Scientist: The target is an RTX toxin-activating lysine-acyltransferase from Gammaproteobacteria, with this sequence: MDKLNSYSQMGICFELLAHSDTHKNYSCASYLDTEICPANWLSQLRIYFNDAKIPVAFVTWAEVSQETEKELIDDSRALYHQDWNAGDNLYFNDFVAPWGGVRDILKDLTSNIFTDREAFSLSRHSDGKVKKKHRWIGKAFIKKES

The starting minibinder is: GERRPGVEIHRRLRSEDGRPVVSVFVFFFSPADPDRVEAARFFRVPAEEAARLSLDEIEARARELLAEEPPLFQRGYARMGQRWLERQRQ

The predicted pose of the binder on its target:
Amino acid sequence: MDKLNSYSQMGICFELLAHSDTHKNYSCASYLDTEICPANWLSQLRIYFNDAKIPVAFVTWAEVSQETEKELIDDSRALYHQDWNAGDNLYFNDFVAPWGGVRDILKDLTSNIFTDREAFSLSRHSDGKVKKKHRWIGKAFIKKES
Amino acid sequence: GERRPGVEIHRRLRSEDGRPVVSVFVFFFSPADPDRVEAARFFRVPAEEAARLSLDEIEARARELLAEEPPLFQRGYARMGQRWLERQRQ
């Protein structure tokens, strides 16, 4: 099967979002504009399929500046469009996995995609405030000392 | 960025899948308003390939890639590009 066109990818993401209990309070229009479109436009989105070729999850990520990372944490804000590819800090933005499997997605990201990188993600309280920063390490990551 | 008549090109080296790649952003400005982005396109090339591409080839590739996208996505690229450039110039 050839690459999915951009509209098909948006449709899959919307259907997965509709099944996600943790995302049911989001405005669909707002989530589309802030979380799906910029990731899709930049090809910083990955959709996961089961053996029957049915979509089951997606993940988005961004390459943010140090300044943006600080603002995401300190101000508990979401990404703006300009943030998604503006720096070198790899940020795993959101995981939409209505039937589970986030750990398998993280293993794929660290073992197959971003193998020589480190990344961060943020867990948030229900009010959106940042609760914790998590660090993820690619399986081939080598910390450089200078 | 590199500025040309009606066009601005930005490049950033990074690692993707353990390989050096260059992220390329190309911005096309309105002839009627040289501060307004009317089209933009992002793409990635392996760093070795990027070293061989001229600015004319980069611009041409951006136009080809942009033309492959539906009109609504082209508007999305332009909107994102405007905001990106404004951030870079602050």

Colleague: All structures and binding effects here are computed predictions, not measurements.

Scientist: If arginine 79 to isoleucine and arginine 83 to tryptophan go into the binder's third helix, is the predicted complex more or less stable?

Colleague: Less stable. In the starting design, Arg79 forms a salt bridge with the target's Asp33, and Arg83 rests against its His81. The double mutant has no reliable placement on the target. Isoleucine cannot pair with a carboxylate, but either mutation could be responsible.

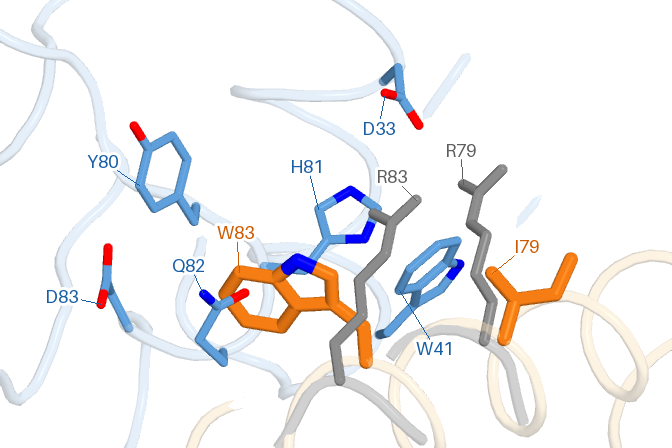
Arginine 79 to isoleucine and arginine 83 to tryptophan, overlaid on the parent's pose near target Asp33 and His81, with old side chains gray, new ones orange and target residues blue. The close-ups each come from a single predicted structure, whose polar contacts are dashed; the text follows the consensus of the predictions, so the two can differ.

Scientist: Is predicted binding worse or better with phenylalanine 73 to tryptophan, in the same helix?

Colleague: Worse. Phe73 nestles against the target's Ser6, Tyr7 and Met10. With tryptophan the binding mode becomes uncertain, perhaps because the double ring is too bulky for that patch.

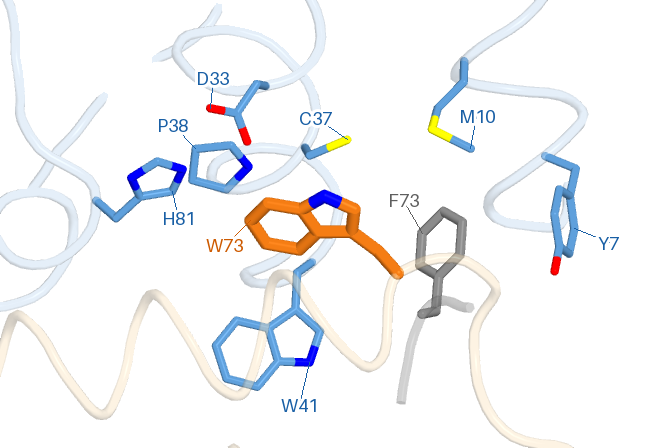
Phenylalanine 73 to tryptophan, with target Tyr7, Met10 and Trp41.

Scientist: Does arginine 44 to isoleucine, in the binder's fourth strand, do anything to modelled binding?

Colleague: Yes, it weakens it. Arg44 hydrogen-bonds to the target's Gln44 and the backbone of its Leu42. Isoleucine's side chain cannot make such bonds, which may be why the design finds no convincing position.

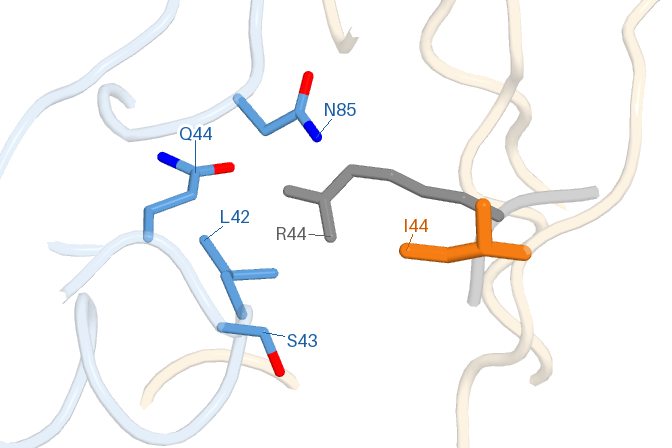
Arginine 44 to isoleucine, overlaid on the parent's pose beside target Leu42, Ser43 and Gln44.

Scientist: Methionine 80 to tyrosine, in the third helix: keep or toss, going by the predictions?

Colleague: Keep; predicted binding improves, and this design becomes the parent. Met80 lies against the target's Trp41 and His81. Tyrosine retains both and also reaches its Leu42. A broad, flat ring probably covers this aromatic and hydrophobic surface more fully than a slender methionine does.

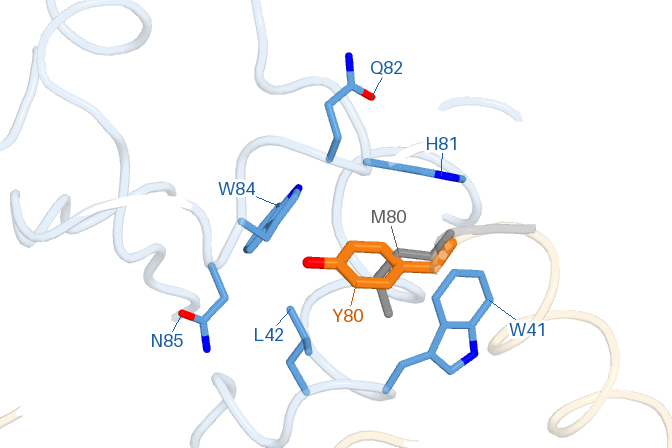
Methionine 80 to tyrosine, with target Trp41, Leu42 and His81.

Scientist: Is the glycine 18 to aspartate design expected to bind better, worse or the same as that parent?

Colleague: Much worse. Gly18 sits in a binder loop, just grazing the target's Thr115 and Asp116, and the mutant cannot be placed with confidence. A negative charge near Asp116 may be repelled, or the loop may need backbone angles that come easily only to glycine.

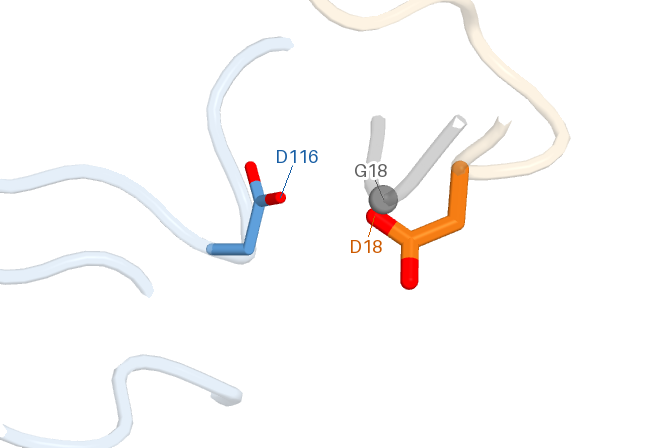
Glycine 18 to aspartate, overlaid on the parent's pose near target Asp116.

Scientist: With phenylalanine 73 to arginine and arginine 79 to tyrosine together, would the modelled complex be more or less stable?

Colleague: Far less stable. The parent's Phe73 touches the target's Ser6, Tyr7, Met10 and Trp41, while Arg79 pairs with its Asp33. No dependable arrangement emerges for the mutant. It puts a charge on a largely hydrophobic patch and removes a salt bridge, and I can't divide the blame.

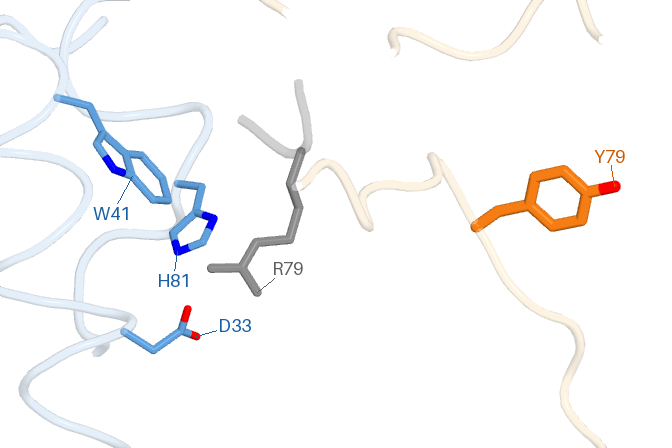
Arginine 79 to tyrosine, overlaid on the parent's pose near target Asp33, Trp41 and His81.

Scientist: Is computed binding worse or better with glycine 76 to serine, also in the third helix?

Colleague: Neither; it's about the same, so the parent stays. Gly76 brushes the target's Trp41, and serine makes no lasting contact. Elsewhere, the binder's Phe25 gains packing on target Trp41 and Leu42, and its Tyr77 bonds to target Asn40. But binder Phe73 loses Trp41 and binder Tyr80 loses Leu42, so the shifts may cancel.

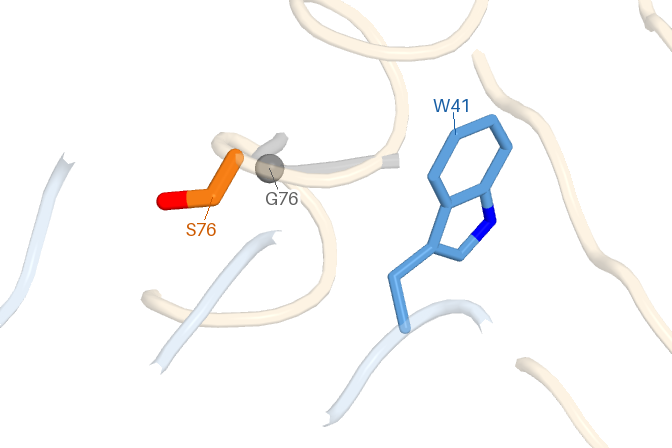
Glycine 76 to serine, beside target Trp41.

Scientist: Do leucine 13 to glutamine and glutamate 69 to phenylalanine, together, change predicted binding at all?

Colleague: Yes, they weaken it greatly. Leu13, in the binder's second strand, has no regular contact with the target, and Glu69, in a loop, only skims the target's Ser6. Those slight contacts don't explain why the mutant's position is so uncertain. Losing the leucine might disturb the binder's own fold, but neither mutation appears alone.

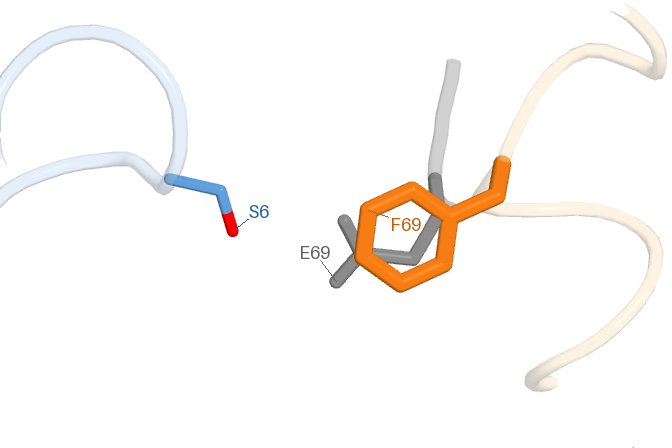
Glutamate 69 to phenylalanine, overlaid on the parent's pose near target Ser6.

Scientist: Arginine 79 to leucine, by itself: keep or toss?

Colleague: Toss; predicted binding worsens, with no trustworthy docking position. Leucine suits a helix but offers no charge to the target's Asp33. As a lone mutation, this is cleaner evidence that the arginine's salt bridge matters.

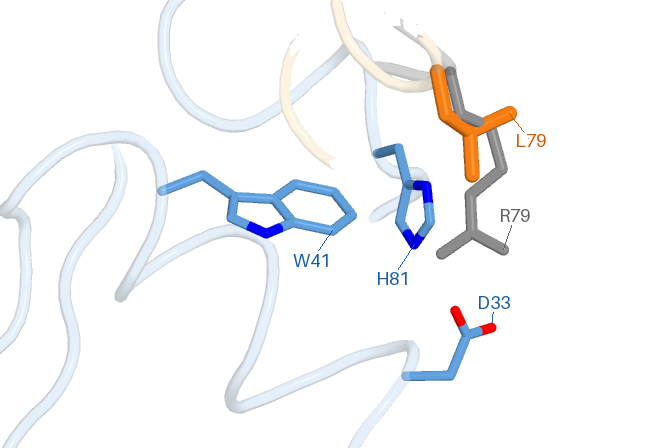
Arginine 79 to leucine, with target Asp33, Trp41 and His81.

Scientist: And is arginine 79 to proline predicted to be better, worse or the same as the parent?

Colleague: Much worse, and again the complex is poorly defined. Proline also gives up the pairing with target Asp33. It lacks the backbone hydrogen a helix needs, too, so it may distort the helix that carries many of the binder's contacts.

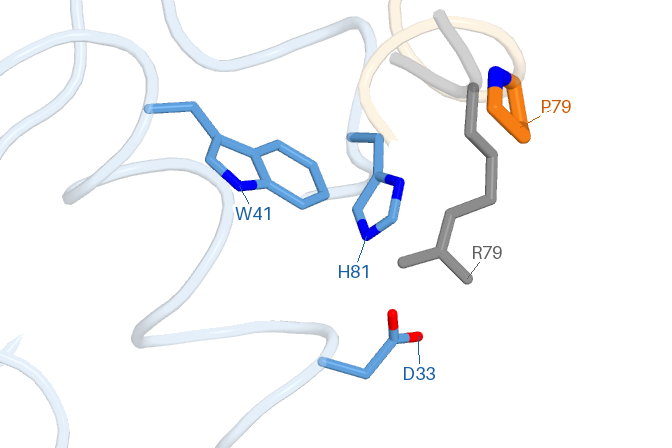
Arginine 79 to proline, overlaid on the parent's pose near target Asp33, Trp41 and His81.

Scientist: If glutamate 16 to tyrosine and aspartate 17 to tyrosine go in, where the second strand runs into a loop, is the predicted complex more or less stable?

Colleague: Far more stable, and this is the new parent. Glu16 has no consistent contact, and Asp17 only grazes the target's Asn112, Ile113 and Thr115. Tyr16 now hydrogen-bonds to the target's Trp61 and lies against both it and Phe114. Tyr17 rests on target Asn112 and Ile113, with a backbone-to-backbone bond to Ile113. The binder's Arg14 also gains a bond to target Asn85, and its Arg44 to the backbone of target Ser43. Rings plausibly suit this hydrophobic patch better than acids, though the credit belongs to the pair.

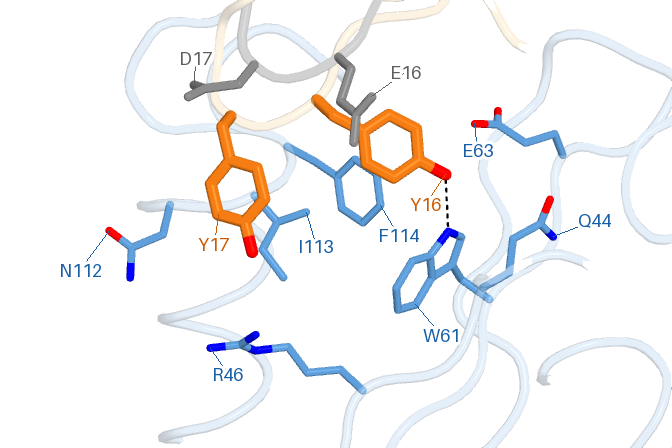
Glutamate 16 to tyrosine and aspartate 17 to tyrosine, with target Trp61, Asn112, Ile113 and Phe114.

Scientist: Is modelled binding worse or better with proline 70 to threonine, in the loop before the third helix?

Colleague: Worse. Pro70 sits against the target's Tyr7. Threonine keeps that contact and adds a hydrogen bond to it, while the binder's Arg44 loses its bond to target Gln44. Proline's rigidity may be worth more to this loop than the added bond.

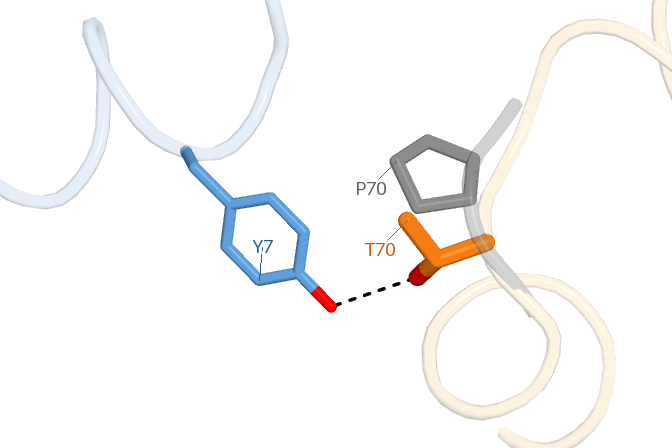
Proline 70 to threonine, beside target Tyr7.

Scientist: Does tyrosine 77 to phenylalanine, in the third helix, do anything to predicted binding?

Colleague: Yes, it weakens it. Either ring packs against the target's Trp41, and the only contact lost is again between binder Arg44 and target Gln44. The mutation removes just a hydroxyl, which has no steady target partner in this parent, so the contacts don't really account for the drop.

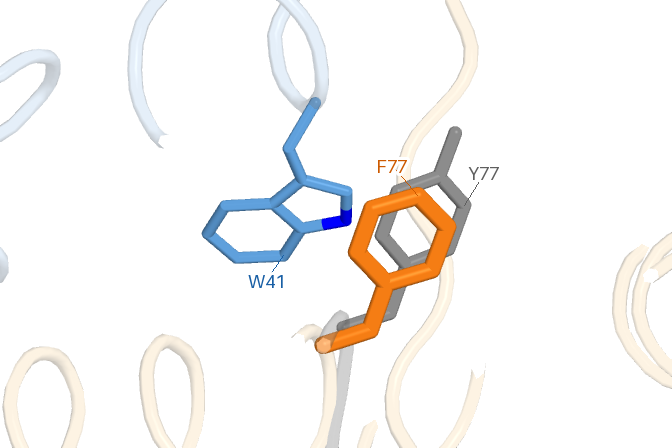
Tyrosine 77 to phenylalanine, beside target Trp41.

Scientist: Phenylalanine 42 to alanine, in the binder's fourth strand: keep or toss?

Colleague: Keep; predicted binding improves greatly, making this the parent. Phe42 presses on the target's Leu42, whereas alanine hardly reaches that residue or Trp41. The gains lie elsewhere: binder Trp84 settles on target Trp41, binder Tyr77 hydrogen-bonds to target Asn40, and binder Tyr16 meets target Ile113. The large ring may have been keeping other residues from seating well. The bond from binder Arg44 to target Gln44 disappears here too, so it seems dispensable.

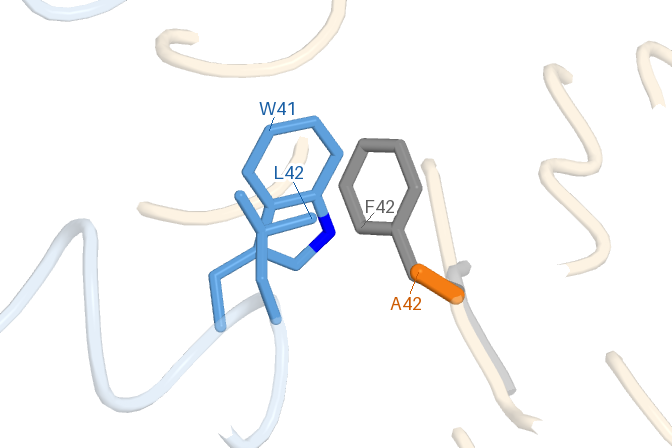
Phenylalanine 42 to alanine, with target Trp41 and Leu42.

Scientist: Is arginine 14 to lysine, in the second strand, expected to bind better, worse or the same as this parent?

Colleague: About the same, so arginine stays. Both form salt bridges with the target's Glu63 and Asp88 and bond to the backbone of its Gly87. Lysine drops the bond to target Asn85. Binder Ser15 gains contact with target Arg117, and binder Arg12 leaves target Ala86. A long, positive side chain seems to be what counts between these acids.

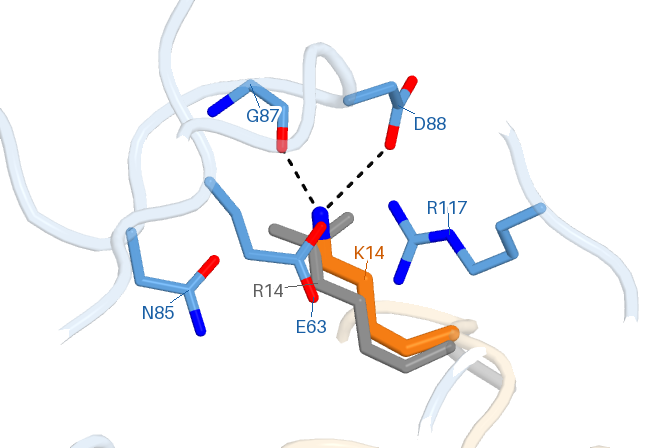
Arginine 14 to lysine, with target Glu63, Asn85, Gly87 and Asp88.

Scientist: With alanine 42 to isoleucine in the binder, would the computed complex be more or less stable?

Colleague: Far less stable. Isoleucine restores the packing on the target's Leu42 that alanine nearly lacks, and binder Ser15 and Arg44 pick up contacts. But binder Tyr77 loses target Asn40, binder Trp84 loses target Trp41, and binder Tyr80 loses target Pro38. As with phenylalanine, bulk here appears to hold the third helix away from its preferred fit.

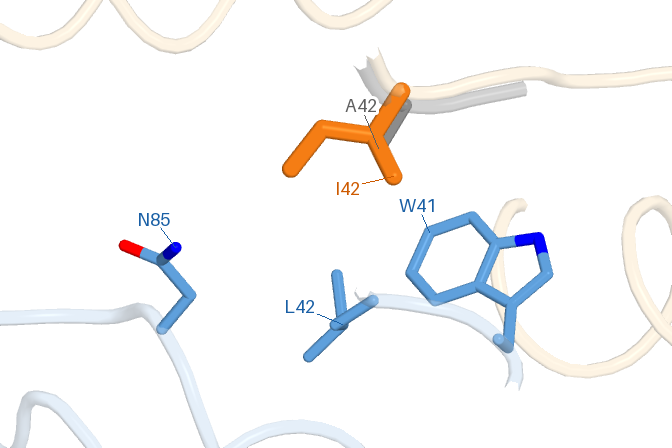
Alanine 42 to isoleucine, with target Trp41, Leu42 and Asn85.

Scientist: Is predicted binding worse or better with phenylalanine 73 to tyrosine?

Colleague: Much worse. The ring still touches the target's Ser6, Tyr7 and Met10, and it gains a hydrogen bond to target Asn40, but the binder's Tyr77 loses its own bond to Asn40. The hydroxyls may compete for one partner. Taken with tryptophan's result, this suggests little room for anything larger or more polar than phenylalanine.

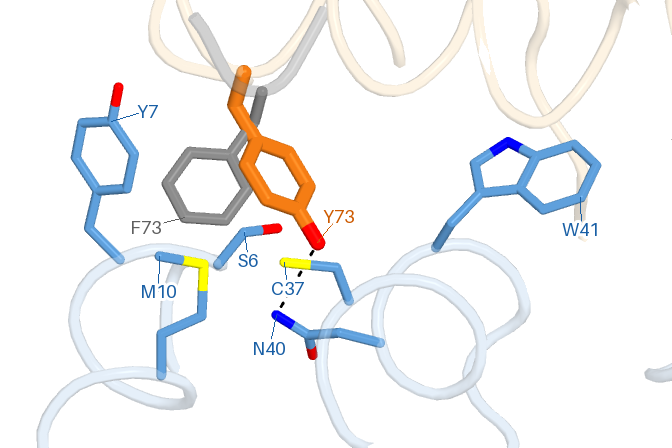
Phenylalanine 73 to tyrosine, with target Ser6, Tyr7, Met10 and Asn40.

Scientist: Does arginine 44 to asparagine affect modelled binding at all?

Colleague: Yes, it weakens it. The parent's Arg44 bonds to the backbone of the target's Leu42 and Ser43 and leans on Ser43; asparagine merely touches Leu42. Binder Arg12 gains bonds to target Gly87 and Asp88, and binder Phe27 meets target Trp41, but binder Tyr16 loses its packing on target Trp61 and Ile113. Since isoleucine also loses, this position probably needs both reach and hydrogen-bond donors.

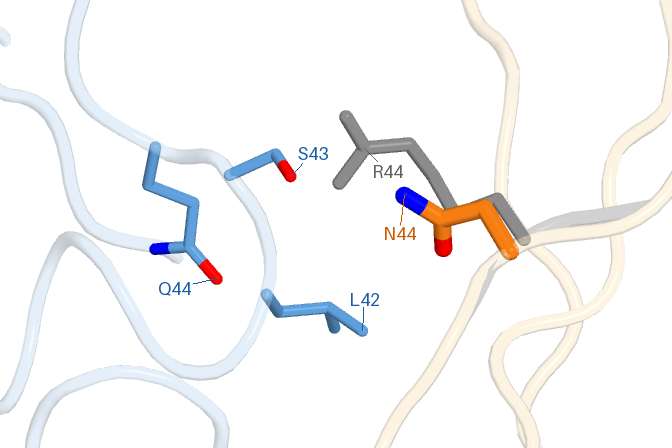
Arginine 44 to asparagine, with target Leu42, Ser43 and Gln44.

Scientist: Which design comes out best overall?

Colleague: The one carrying methionine 80 to tyrosine, glutamate 16 to tyrosine, aspartate 17 to tyrosine and phenylalanine 42 to alanine. It is predicted to bind far better than the starting design, with a confidently modelled interface. Its sequence is: GERRPGVEIHRRLRSYYGRPVVSVFVFFFSPADPDRVEAARAFRVPAEEAARLSLDEIEARARELLAEEPPLFQRGYARYGQRWLERQRQ

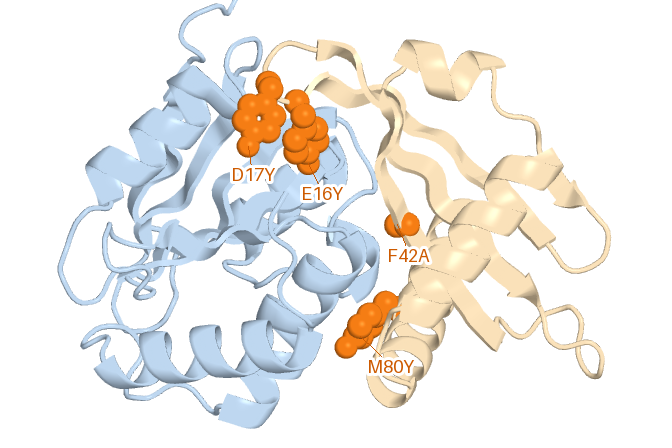
The whole final complex, with the target pale blue, the binder pale orange and the side chains that differ from the start as orange spheres.

Scientist: So what does this target want from a binder?

Colleague: The predictions favor aromatic rings on its hydrophobic patches. The binder's Tyr77, Tyr80 and Trp84 gather around target Trp41, apparently helped by a small residue at binder position 42. Binder Tyr16 and Tyr17 cover target Trp61, Ile113 and Phe114, while binder Phe73 and Pro70 meet the stretch around target Tyr7.

They also favor long, positive side chains at the polar sites: binder Arg79 for target Asp33, arginine or lysine at binder position 14 for target Glu63 and Asp88, and binder Arg44 for the backbone of target Leu42 and Ser43.

In the binder, they argue against bulk at 42, aspartate in place of Gly18, a larger or more polar residue at 73, removing the hydroxyl of Tyr77, and uncharged replacements at 44 or 79. An added hydrogen bond, as at 70 or 73, does not by itself improve predicted binding.